# Mutating an antibody Fv against the ferric uptake regulation protein

The surface covered by this antibody lay near the N-terminal end of the bacterial ferric uptake regulation protein. It was mostly helical, with a few loop residues, and mixed hydrophobic side chains with polar and charged ones. All structures and outcomes described here were computed, so they are plausible predictions that no experiment has checked.

Target sequence: MNNVNIIESFKRYLKKRGLKWTWQREAIVSLFFAKDVHVSTEELYYEIRKESPKVGYSTVYRTLRLLVEAGLALESRFGDGVVLFEQSHKGKHHDHLICLKCGKIIEFENPKIEEMQKEIAAAKGFQMESHKLEIYGYCRECRE

Starting Fv: VH: QVQLQQSGPDVVRPGVSVKISCKGSGYNFKLYFVHWVKQSHAKSLEWIGVINPLLGSIKYNQKFKGKAAITVDKSSSTAYLELARLTSEDSAIYYCASQGVASRVLYWGQGTSVTVSS VL: DIVLTQSPATLSVTPGDSVSLSCRASQTVDDNLHWYQQKSHESPRLLIKYASVLESGIPSRFSGSGSGTDFTLSINSVETEDFGMYFCQQQYDFPLTFGAGTKLELK

This is the structural model for those sequences.
């Protein structure tokens, strides 16, 4: 739940995989967990390279993938090939409005939609583990 | 702009403990590591350890395990170094230094003199 | 632990001289080698980061070179304000380590 427990869980996962807790991984993880919204590999990469230009794009991506594998991040893949990462928090998730023209992503959460999703899954005999809701259209700037 | 303000000088007797503070301002405290460094009178600088305020991780130089304890209070943007069971060999200037989590360079506080009278 | 060996221990110079200070690492630190200046009664001040990158606000008479194990800090035309101690520091691996320093003093 808190960051101390999260990082110890990730370190255990790295050790299990025969991987080290490096300064590059700590930088990436620190920047990732400081954000409350989705982030792309590219956004973190540009932020890190301002101070540490030798950190490669693939290092950032692989670290985010390791967080997903450890259950500490969620990966969202969109139709245009864009991949975004967000923190995996119990009881916290965001659904997405995605602009087909400019790629703007607007996060939202609606409890009524959540209840309807649960009702549908139950009615079909599903034990729901997770879901993604993506609404594609045109943002205010791209309409008309 | 990183600004680090350390607590004032201490003169203490052997065997007691001392706690040094380092208050950060002018930056996002949780996105900077806090390091502690010892400088003896005639000696080079010795790294004591580092704490990540956001993630709570700590790493110590082996030489200072059992001597030093590093803590942080995020609500006051303050890091602490506690030195236990002081001897004359602990008399030194102690620096805190901040390092942005994405960088590899240190920005130093003004230092805190600790004198252990024998 | 990575040992940093600085030489010479002391340089006595006249203002206007150009000098070079050496730092040798016991194993590669790539470019994770930084240079600090420390004047009497002051905290260390960053001069050169990543072996060769001049820190903002530092005079251009300072420069750094090298990679791997052998590093040099150069001061072109020393000024009176430059006297003091100079330390190299590596951040390649824990524990972080410092050189013993080179004292730059007036001849």
């Amino acid at each position: 739940m808190n960051n101390v427990n999260i990082i110890e869980s990730f370190k255990r996962y790295l050790k299990k995989r025969g991987l080290k807790w490096t300064w590059q991984r700590e930088a990436i993880v620190s920047l990732f967990f400081a954000k409350d919204v989705h982030v792309s590999t590219e956004e973190l990469y540009y932020e890190i390279r301002k101070e540490s230009p030798k950190v490669g794009y693939s290092t950032v991506y692989r670290t985010l993938r390791l967080l997903v594998e450890a259950g500490l991040a969620l990966e969202s893949r969109f139709g245009d090939g864009v991949v975004l990462f967000e923190q995996s928090h119990k009881g916290k998730h965001h659904d997405h409005l995605i602009c087909l023209k400019c790629g703007k992503i607007i996060e939202f959460e609606n409890p009524k939609i959540e209840e309807m999703q649960k009702e549908i899954a139950a009615a079909k005999g599903f034990q729901m583990e997770s879901h993604k809701l993506e609404i594609y259209g045109y943002c205010r700037e791209c309409r008309e | 702009q990183v600004q680090l303000q350390q607590s004032g000088p201490d003169v203490v007797r052997p065997g007691v403990s001392v706690k040094i503070s380092c208050k950060g301002s002018g930056y996002n405290f949780k996105l900077y590591f806090v390091h502690w460094v010892k400088q003896s009178h005639a000696k080079s600088l010795e790294w004591i350890g580092v704490i990540n305020p956001l993630l709570g991780s700590i790493k110590y130089n082996q030489k200072f395990k059992g001597k030093a304890a590093i803590t942080v209070d995020k609500s006051s943007s303050t890091a602490y170094l506690e030195l236990a069971r002081l001897t004359s060999e602990d008399s030194a200037i102690y620096y805190c230094a901040s390092q942005g989590v994405a960088s590899r360079v240190l920005y130093w506080g003004q230092g805190t003199s600790v004198t252990v009278s024998s | 632990d990575i040992v940093l060996t600085q030489s010479p221990a002391t340089l006595s110079v006249t203002p206007g001289d150009s000098v070079s200070l050496s730092c040798r690492a016991s194993q590669t630190v790539d470019d994770n080698l930084h240079w600090y200046q420390q004047k009497s009664h002051e905290s260390p001040r960053l001069l050169i980061k990543y072996a060769s990158v001049l820190e903002s606000g530092i005079p251009s008479r300072f420069s750094g070179s090298g990679s791997g194990t052998d590093f040099t800090l150069s001061i072109n035309s020393v000024e009176t304000e430059d006297f003091g101690m100079y330390f190299c520091q590596q951040q390649y691996d824990f524990p972080l380590t410092f050189g013993a320093g080179t004292k730059l003093e007036l001849k």

Binder residues are marked HC (heavy chain) or LC (light chain), and numbering runs sequentially along each chain, without a standard antibody scheme. In the starting model, the HC loops made most of the contacts. A script chose the mutations, and each candidate was built from and compared with the current lead, the best design up to that point.

## HC A102S

The first candidate put serine in place of HC A102, a CDR-H3 residue that rested against target I48 and hydrogen-bonded through its backbone to target S52. The mutation was predicted to impair binding, and the starting design remained the lead. Serine kept both contacts, so the cost may have come from fitting a slightly larger, polar side chain beside a hydrophobic one.

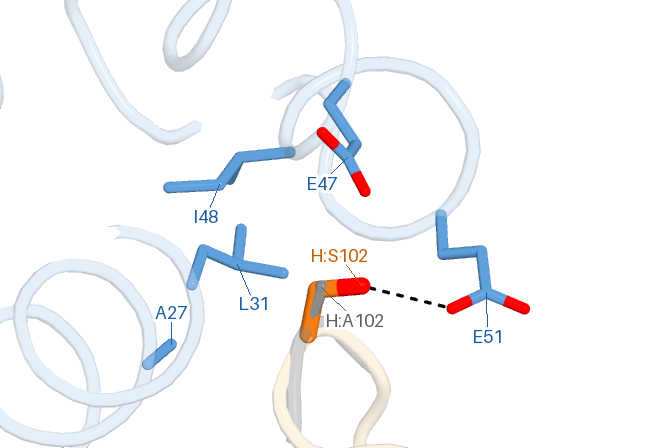
HC A102S is shown with target A27, L31, E47, I48 and E51, with the old side chain gray, the new one orange and target residues blue. Here and below, any dashes link polar atoms that lie close in one sampled model; a bond that most other predictions lack is treated as absent in the text.

## HC K30M

HC K30, in CDR-H1, only grazed target A34. With methionine there, predicted affinity was higher, and this candidate became the current lead. The new side chain made no lasting contact with the target, so the contacts did not explain the gain.

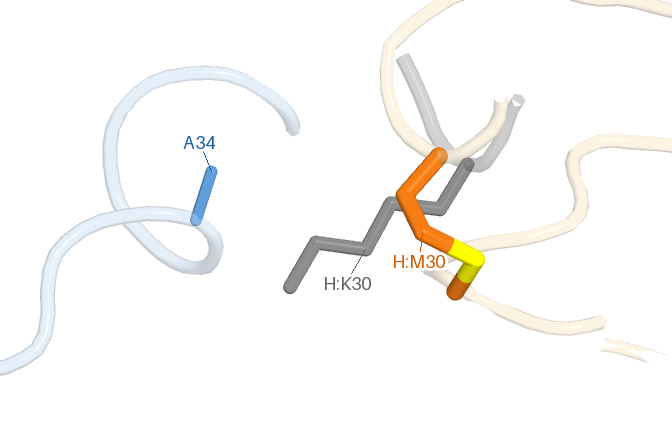
HC K30M is shown near target A34.

## HC N52H

In CDR-H2, HC N52 formed hydrogen bonds with target E26 and S30. Replacing it with histidine was predicted to impair binding severely, and the candidate was discarded. The model could no longer place the antibody on the target with confidence. Histidine can form hydrogen bonds, but its ring probably could not reproduce the geometry of the asparagine amide.

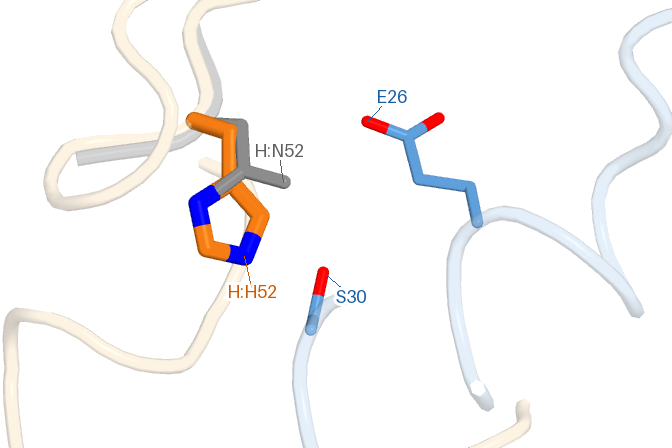
HC N52H is overlaid on the earlier design's pose, with target E26 and S30.

## HC N52S

Serine was next tried in place of the same asparagine, the partner of target E26 and S30. This candidate was predicted to bind far worse than the current lead, and its placement was also uncertain. A short hydroxyl may have been unable to reach both partners. Together, the larger and smaller replacements suggested that polarity alone was insufficient, and HC N52 stayed.

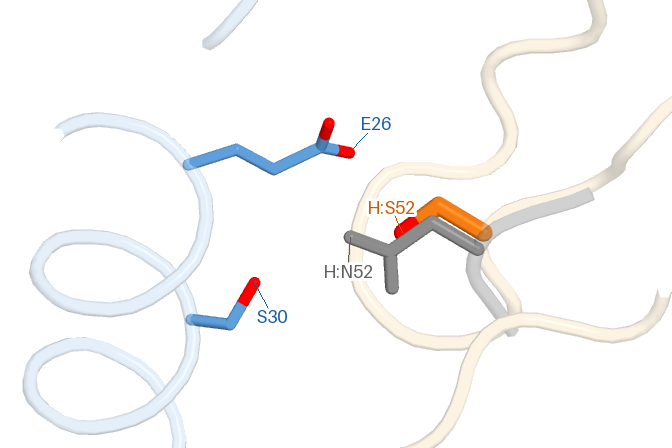
HC N52S is superimposed on the earlier design's pose beside target E26 and S30.

## HC G56A

HC G56, also in CDR-H2, lay just within reach of target V4. Changing it to alanine left predicted affinity about the same, so the current lead stood. Alanine likewise only brushed that valine, while neighboring HC L55 lost contact with target S30. There seemed to be room for a methyl group but little for it to do.

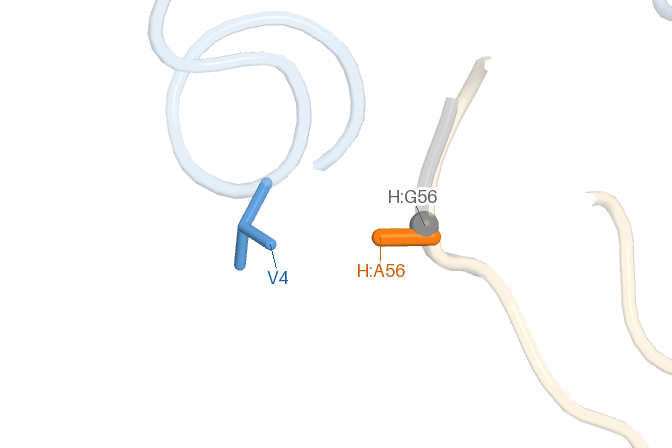
HC G56A is shown beside target V4.

## HC L55Q

This candidate substituted glutamine for HC L55. In the current lead, the leucine nestled among target I7, V29, S30 and F33, and its backbone hydrogen-bonded to that of target V4. Predicted affinity was much lower, and the leucine was retained. No reliable binding arrangement emerged for the mutant. A polar amide was probably a poor occupant for this largely hydrophobic patch, since burial would strip it of water with little in return.

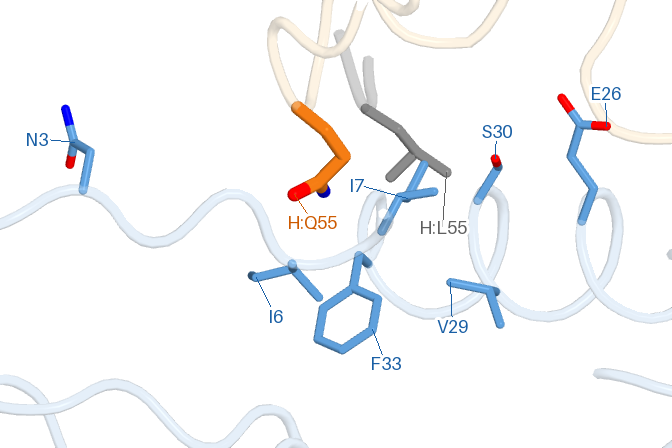
HC L55Q is shown with target N3, I6, I7, E26, V29, S30 and F33.

## HC R104I

HC R104, in CDR-H3, lay against target W23. Isoleucine at this position was predicted to bind far worse and was rejected. It made no consistent target contact, and a new hydrogen bond from HC S103 to target E51 did not compensate. Arginine can stretch across an aromatic ring and attract it through a cation–π interaction, and the shorter, uncharged isoleucine probably lacked the reach or the chemistry to replace it.

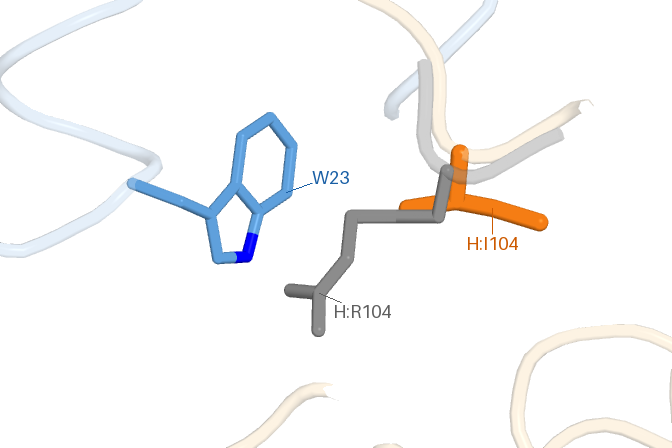
HC R104I is shown next to target W23.

## LC F94N

LC F94, in CDR-L3, had no persistent contact with the target. Its mutation to asparagine was predicted to improve binding and joined HC K30M in the current lead. Asparagine did not engage the target either. An indirect effect on the antibody's loops was possible, but the contacts offered no explanation.

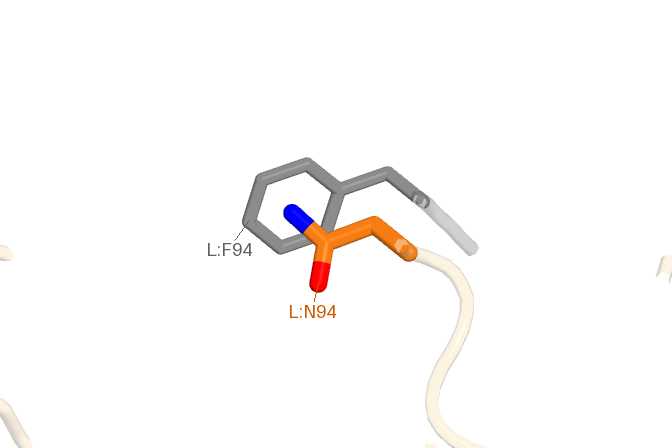
LC F94N is shown with no target residue close enough to draw.

## LC Y92L

Leucine then replaced LC Y92, another CDR-L3 residue that stood clear of the target. Predicted binding was essentially unchanged, and the mutation was not carried forward. The leucine also stayed out of contact, consistent with a position that contributed little directly to the interface.

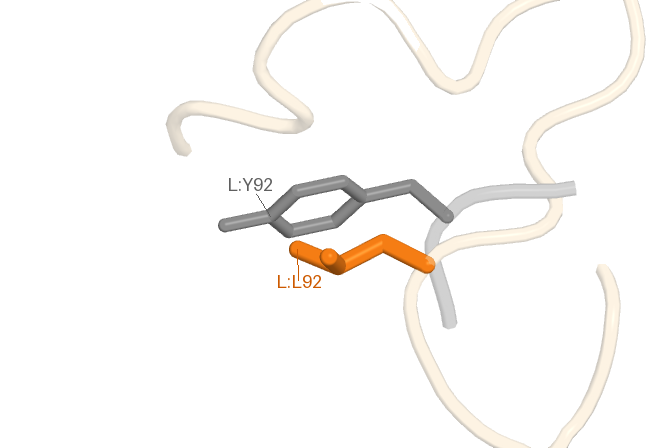
LC Y92L is shown without target residues, none being near enough.

## HC G100Y

HC G100 sat in CDR-H3 with no side chain and no regular target contact. The tyrosine candidate was predicted to bind better and became the current lead. HC Y100 hydrogen-bonded to target E47 and lay against target E51, while HC L31 gained a contact with target A34. Tyrosine apparently filled unused space, its ring adding contact surface and its hydroxyl offering a donor suited to a glutamate.

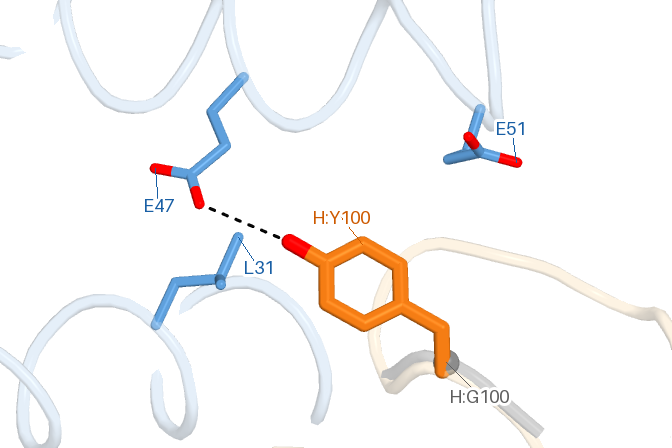
HC G100Y is shown with target L31, E47 and E51.

## HC Y100F

Phenylalanine removed only the hydroxyl from HC Y100, which had been bonding to target E47 and leaning on target E51. Predicted affinity was lower, so the tyrosine stayed. The ring still touched target E51, and both it and HC L31 now met target L31, but the hydrogen bond was gone. This comparison suggested that the hydroxyl was worth more than the added hydrophobic contact.

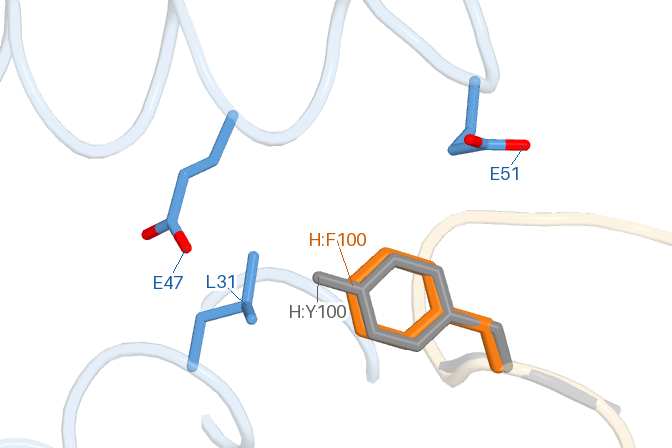
HC Y100F is shown among target L31, E47 and E51.

## HC L54V

HC L54, in CDR-H2, touched target S30, F33 and A34 and made a backbone hydrogen bond to target N3. Shortening it to valine had little effect on predicted binding, and the current lead was kept. Valine preserved those contacts except the one with target S30. Elsewhere, HC L31 left target A34 and HC S57 lost its hydrogen bond to target E26. A smaller aliphatic side chain seemed adequate here.

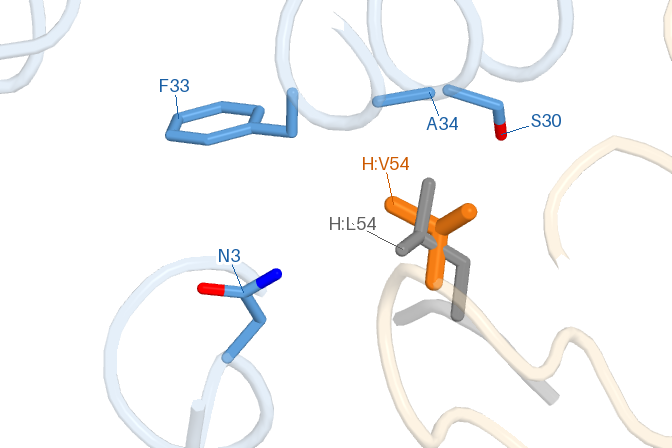
HC L54V is shown with target N3, S30, F33 and A34.

## HC A102V

This candidate returned to HC A102, beside target I48 and S52, and introduced valine. It was predicted to bind worse and was set aside. Valine kept the alanine's contacts and also reached target A27, L31 and E51. HC L55 gained a backbone hydrogen bond with target V4, while HC S57 lost its bond to target E26. Since both polar serine and nonpolar valine had fallen short, limited space was a likelier cause than polarity alone.

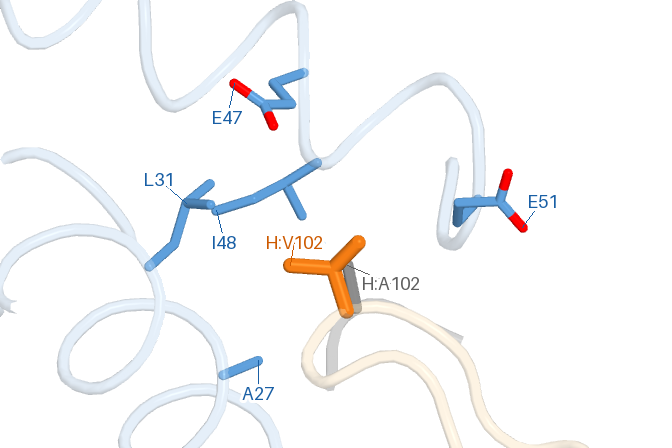
HC A102V is shown amid target A27, L31, E47, I48 and E51.

## HC G56D

Aspartate was placed at HC G56, which had only skimmed target V4. Predicted affinity hardly moved, and the glycine remained. Aspartate made firmer contact with that valine, but HC L31 no longer touched target A34, and the hydrogen bond between HC S57 and target E26 disappeared. Having accepted both a methyl group and a charge, this position appeared to be a permissive edge of the interface.

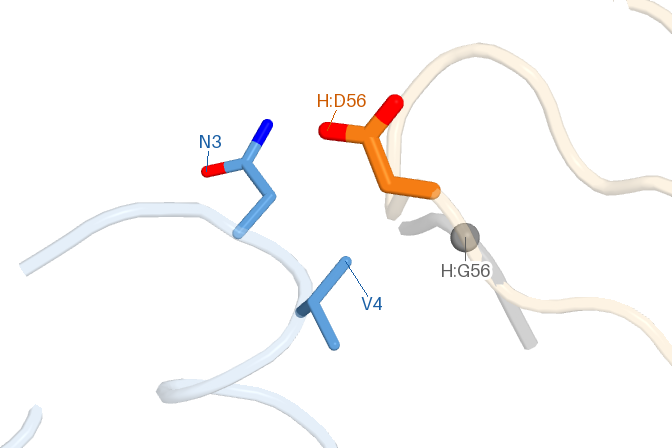
HC G56D is shown near target N3 and V4.

## HC A102P

Proline was substituted for HC A102, again the residue touching target I48 and bonding to target S52. The change was predicted to impair binding and was not adopted. Proline retained both interactions and added contact with target L31 and E51, while HC V101 shifted from target L31 to target A27. Its ring may have crowded the site or constrained the loop. Every replacement tried here was larger than alanine, and extra contacts had not meant a better fit.

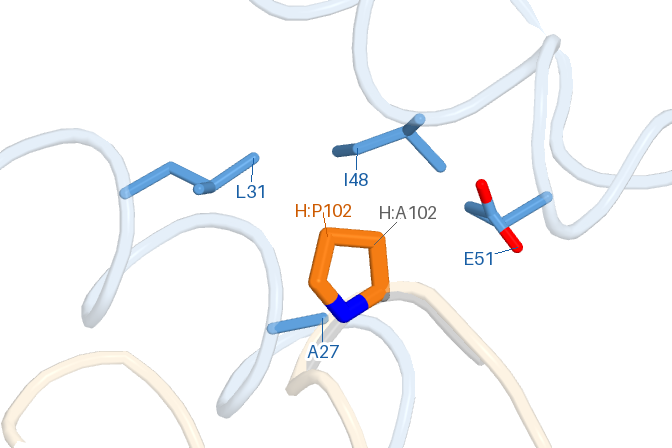
HC A102P is shown with target A27, L31, I48 and E51.

## HC L54F

Phenylalanine took the place of HC L54, whose side chain lay on target S30, F33 and A34. Predicted affinity was far lower, leaving the current lead in place. The ring touched target N3, F33 and A34, and the backbone bond to target N3 survived. The contact with target S30 and the bond from HC S57 to target E26 were lost, but the tolerated valine had lost these too. The bulk and shape of the ring were therefore the more likely problem.

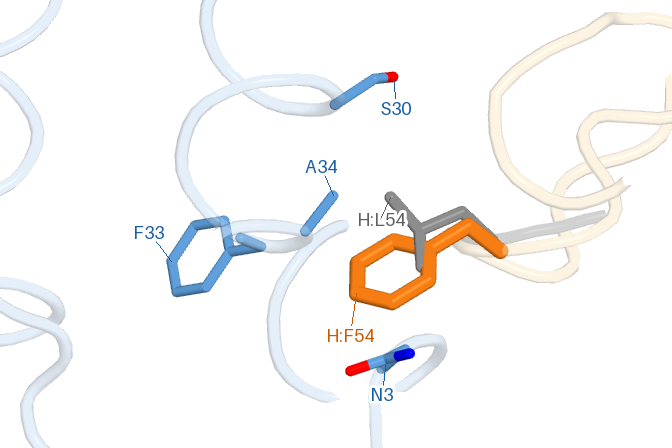
HC L54F is shown against target N3, S30, F33 and A34.

## HC S103M

HC S103, in CDR-H3, rested on target E51. With methionine instead, the antibody was predicted to bind worse, so serine was kept. The contact with target E51 persisted, and HC L31 gained one with target L31, neither of which explained the decline. A long nonpolar side chain may simply have suited the charged neighbor less well than a small hydroxyl.

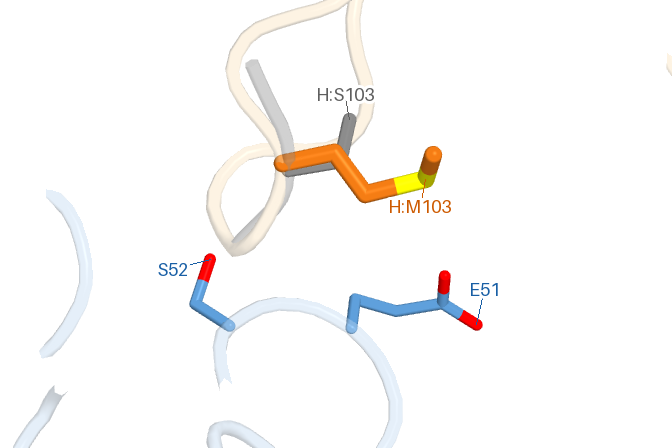
HC S103M is shown beside target E51 and S52.

## The resulting design

The best design combined HC K30M/G100Y with LC F94N. It was predicted to bind far better than the starting Fv, and its interface was modelled with confidence.

Final Fv: VH: QVQLQQSGPDVVRPGVSVKISCKGSGYNFMLYFVHWVKQSHAKSLEWIGVINPLLGSIKYNQKFKGKAAITVDKSSSTAYLELARLTSEDSAIYYCASQYVASRVLYWGQGTSVTVSS VL: DIVLTQSPATLSVTPGDSVSLSCRASQTVDDNLHWYQQKSHESPRLLIKYASVLESGIPSRFSGSGSGTDFTLSINSVETEDFGMYFCQQQYDNPLTFGAGTKLELK

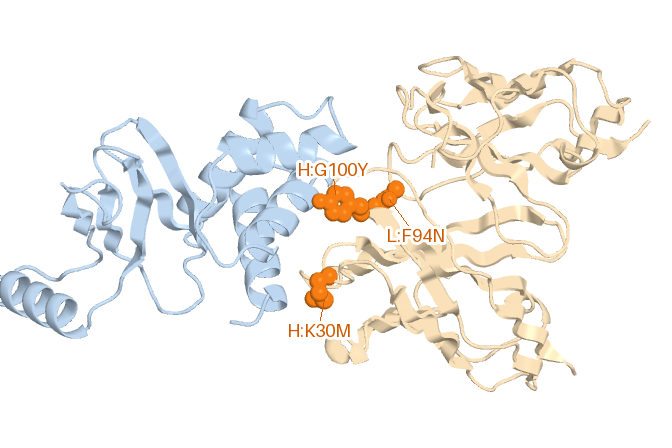
The whole final complex is shown with the target pale blue, the binder pale orange and the side chains that differ from the start as orange spheres.

## What this target wanted from a binder

In CDR-H2, the predictions favored asparagine at HC 52 to hydrogen-bond with target E26 and S30, and leucine at HC 55 to cover the patch formed by target I7, W21, V29, S30 and F33. HC 54 called for a modest aliphatic side chain, leucine or valine, against target F33 and A34.

In CDR-H3, they favored tyrosine at HC 100 to reach target E47, alanine at HC 102 beside target I48, serine at HC 103 beside target E51, and arginine at HC 104 against target W23. HC F33 and S57 at target E26, HC V101 at target S30 and L31, and the salt bridge from LC D31 to target K54 also supported the interface, but were never varied. Methionine at HC 30 and asparagine at LC 94 were preferred without a visible reason, while HC 56 and LC 92 tolerated the changes tried.

The predictions argued most strongly against replacing HC N52 or R104, making HC 55 polar, or putting an aromatic ring at HC 54. They also discouraged enlarging HC 102 or 103 and removing the hydroxyl of HC Y100.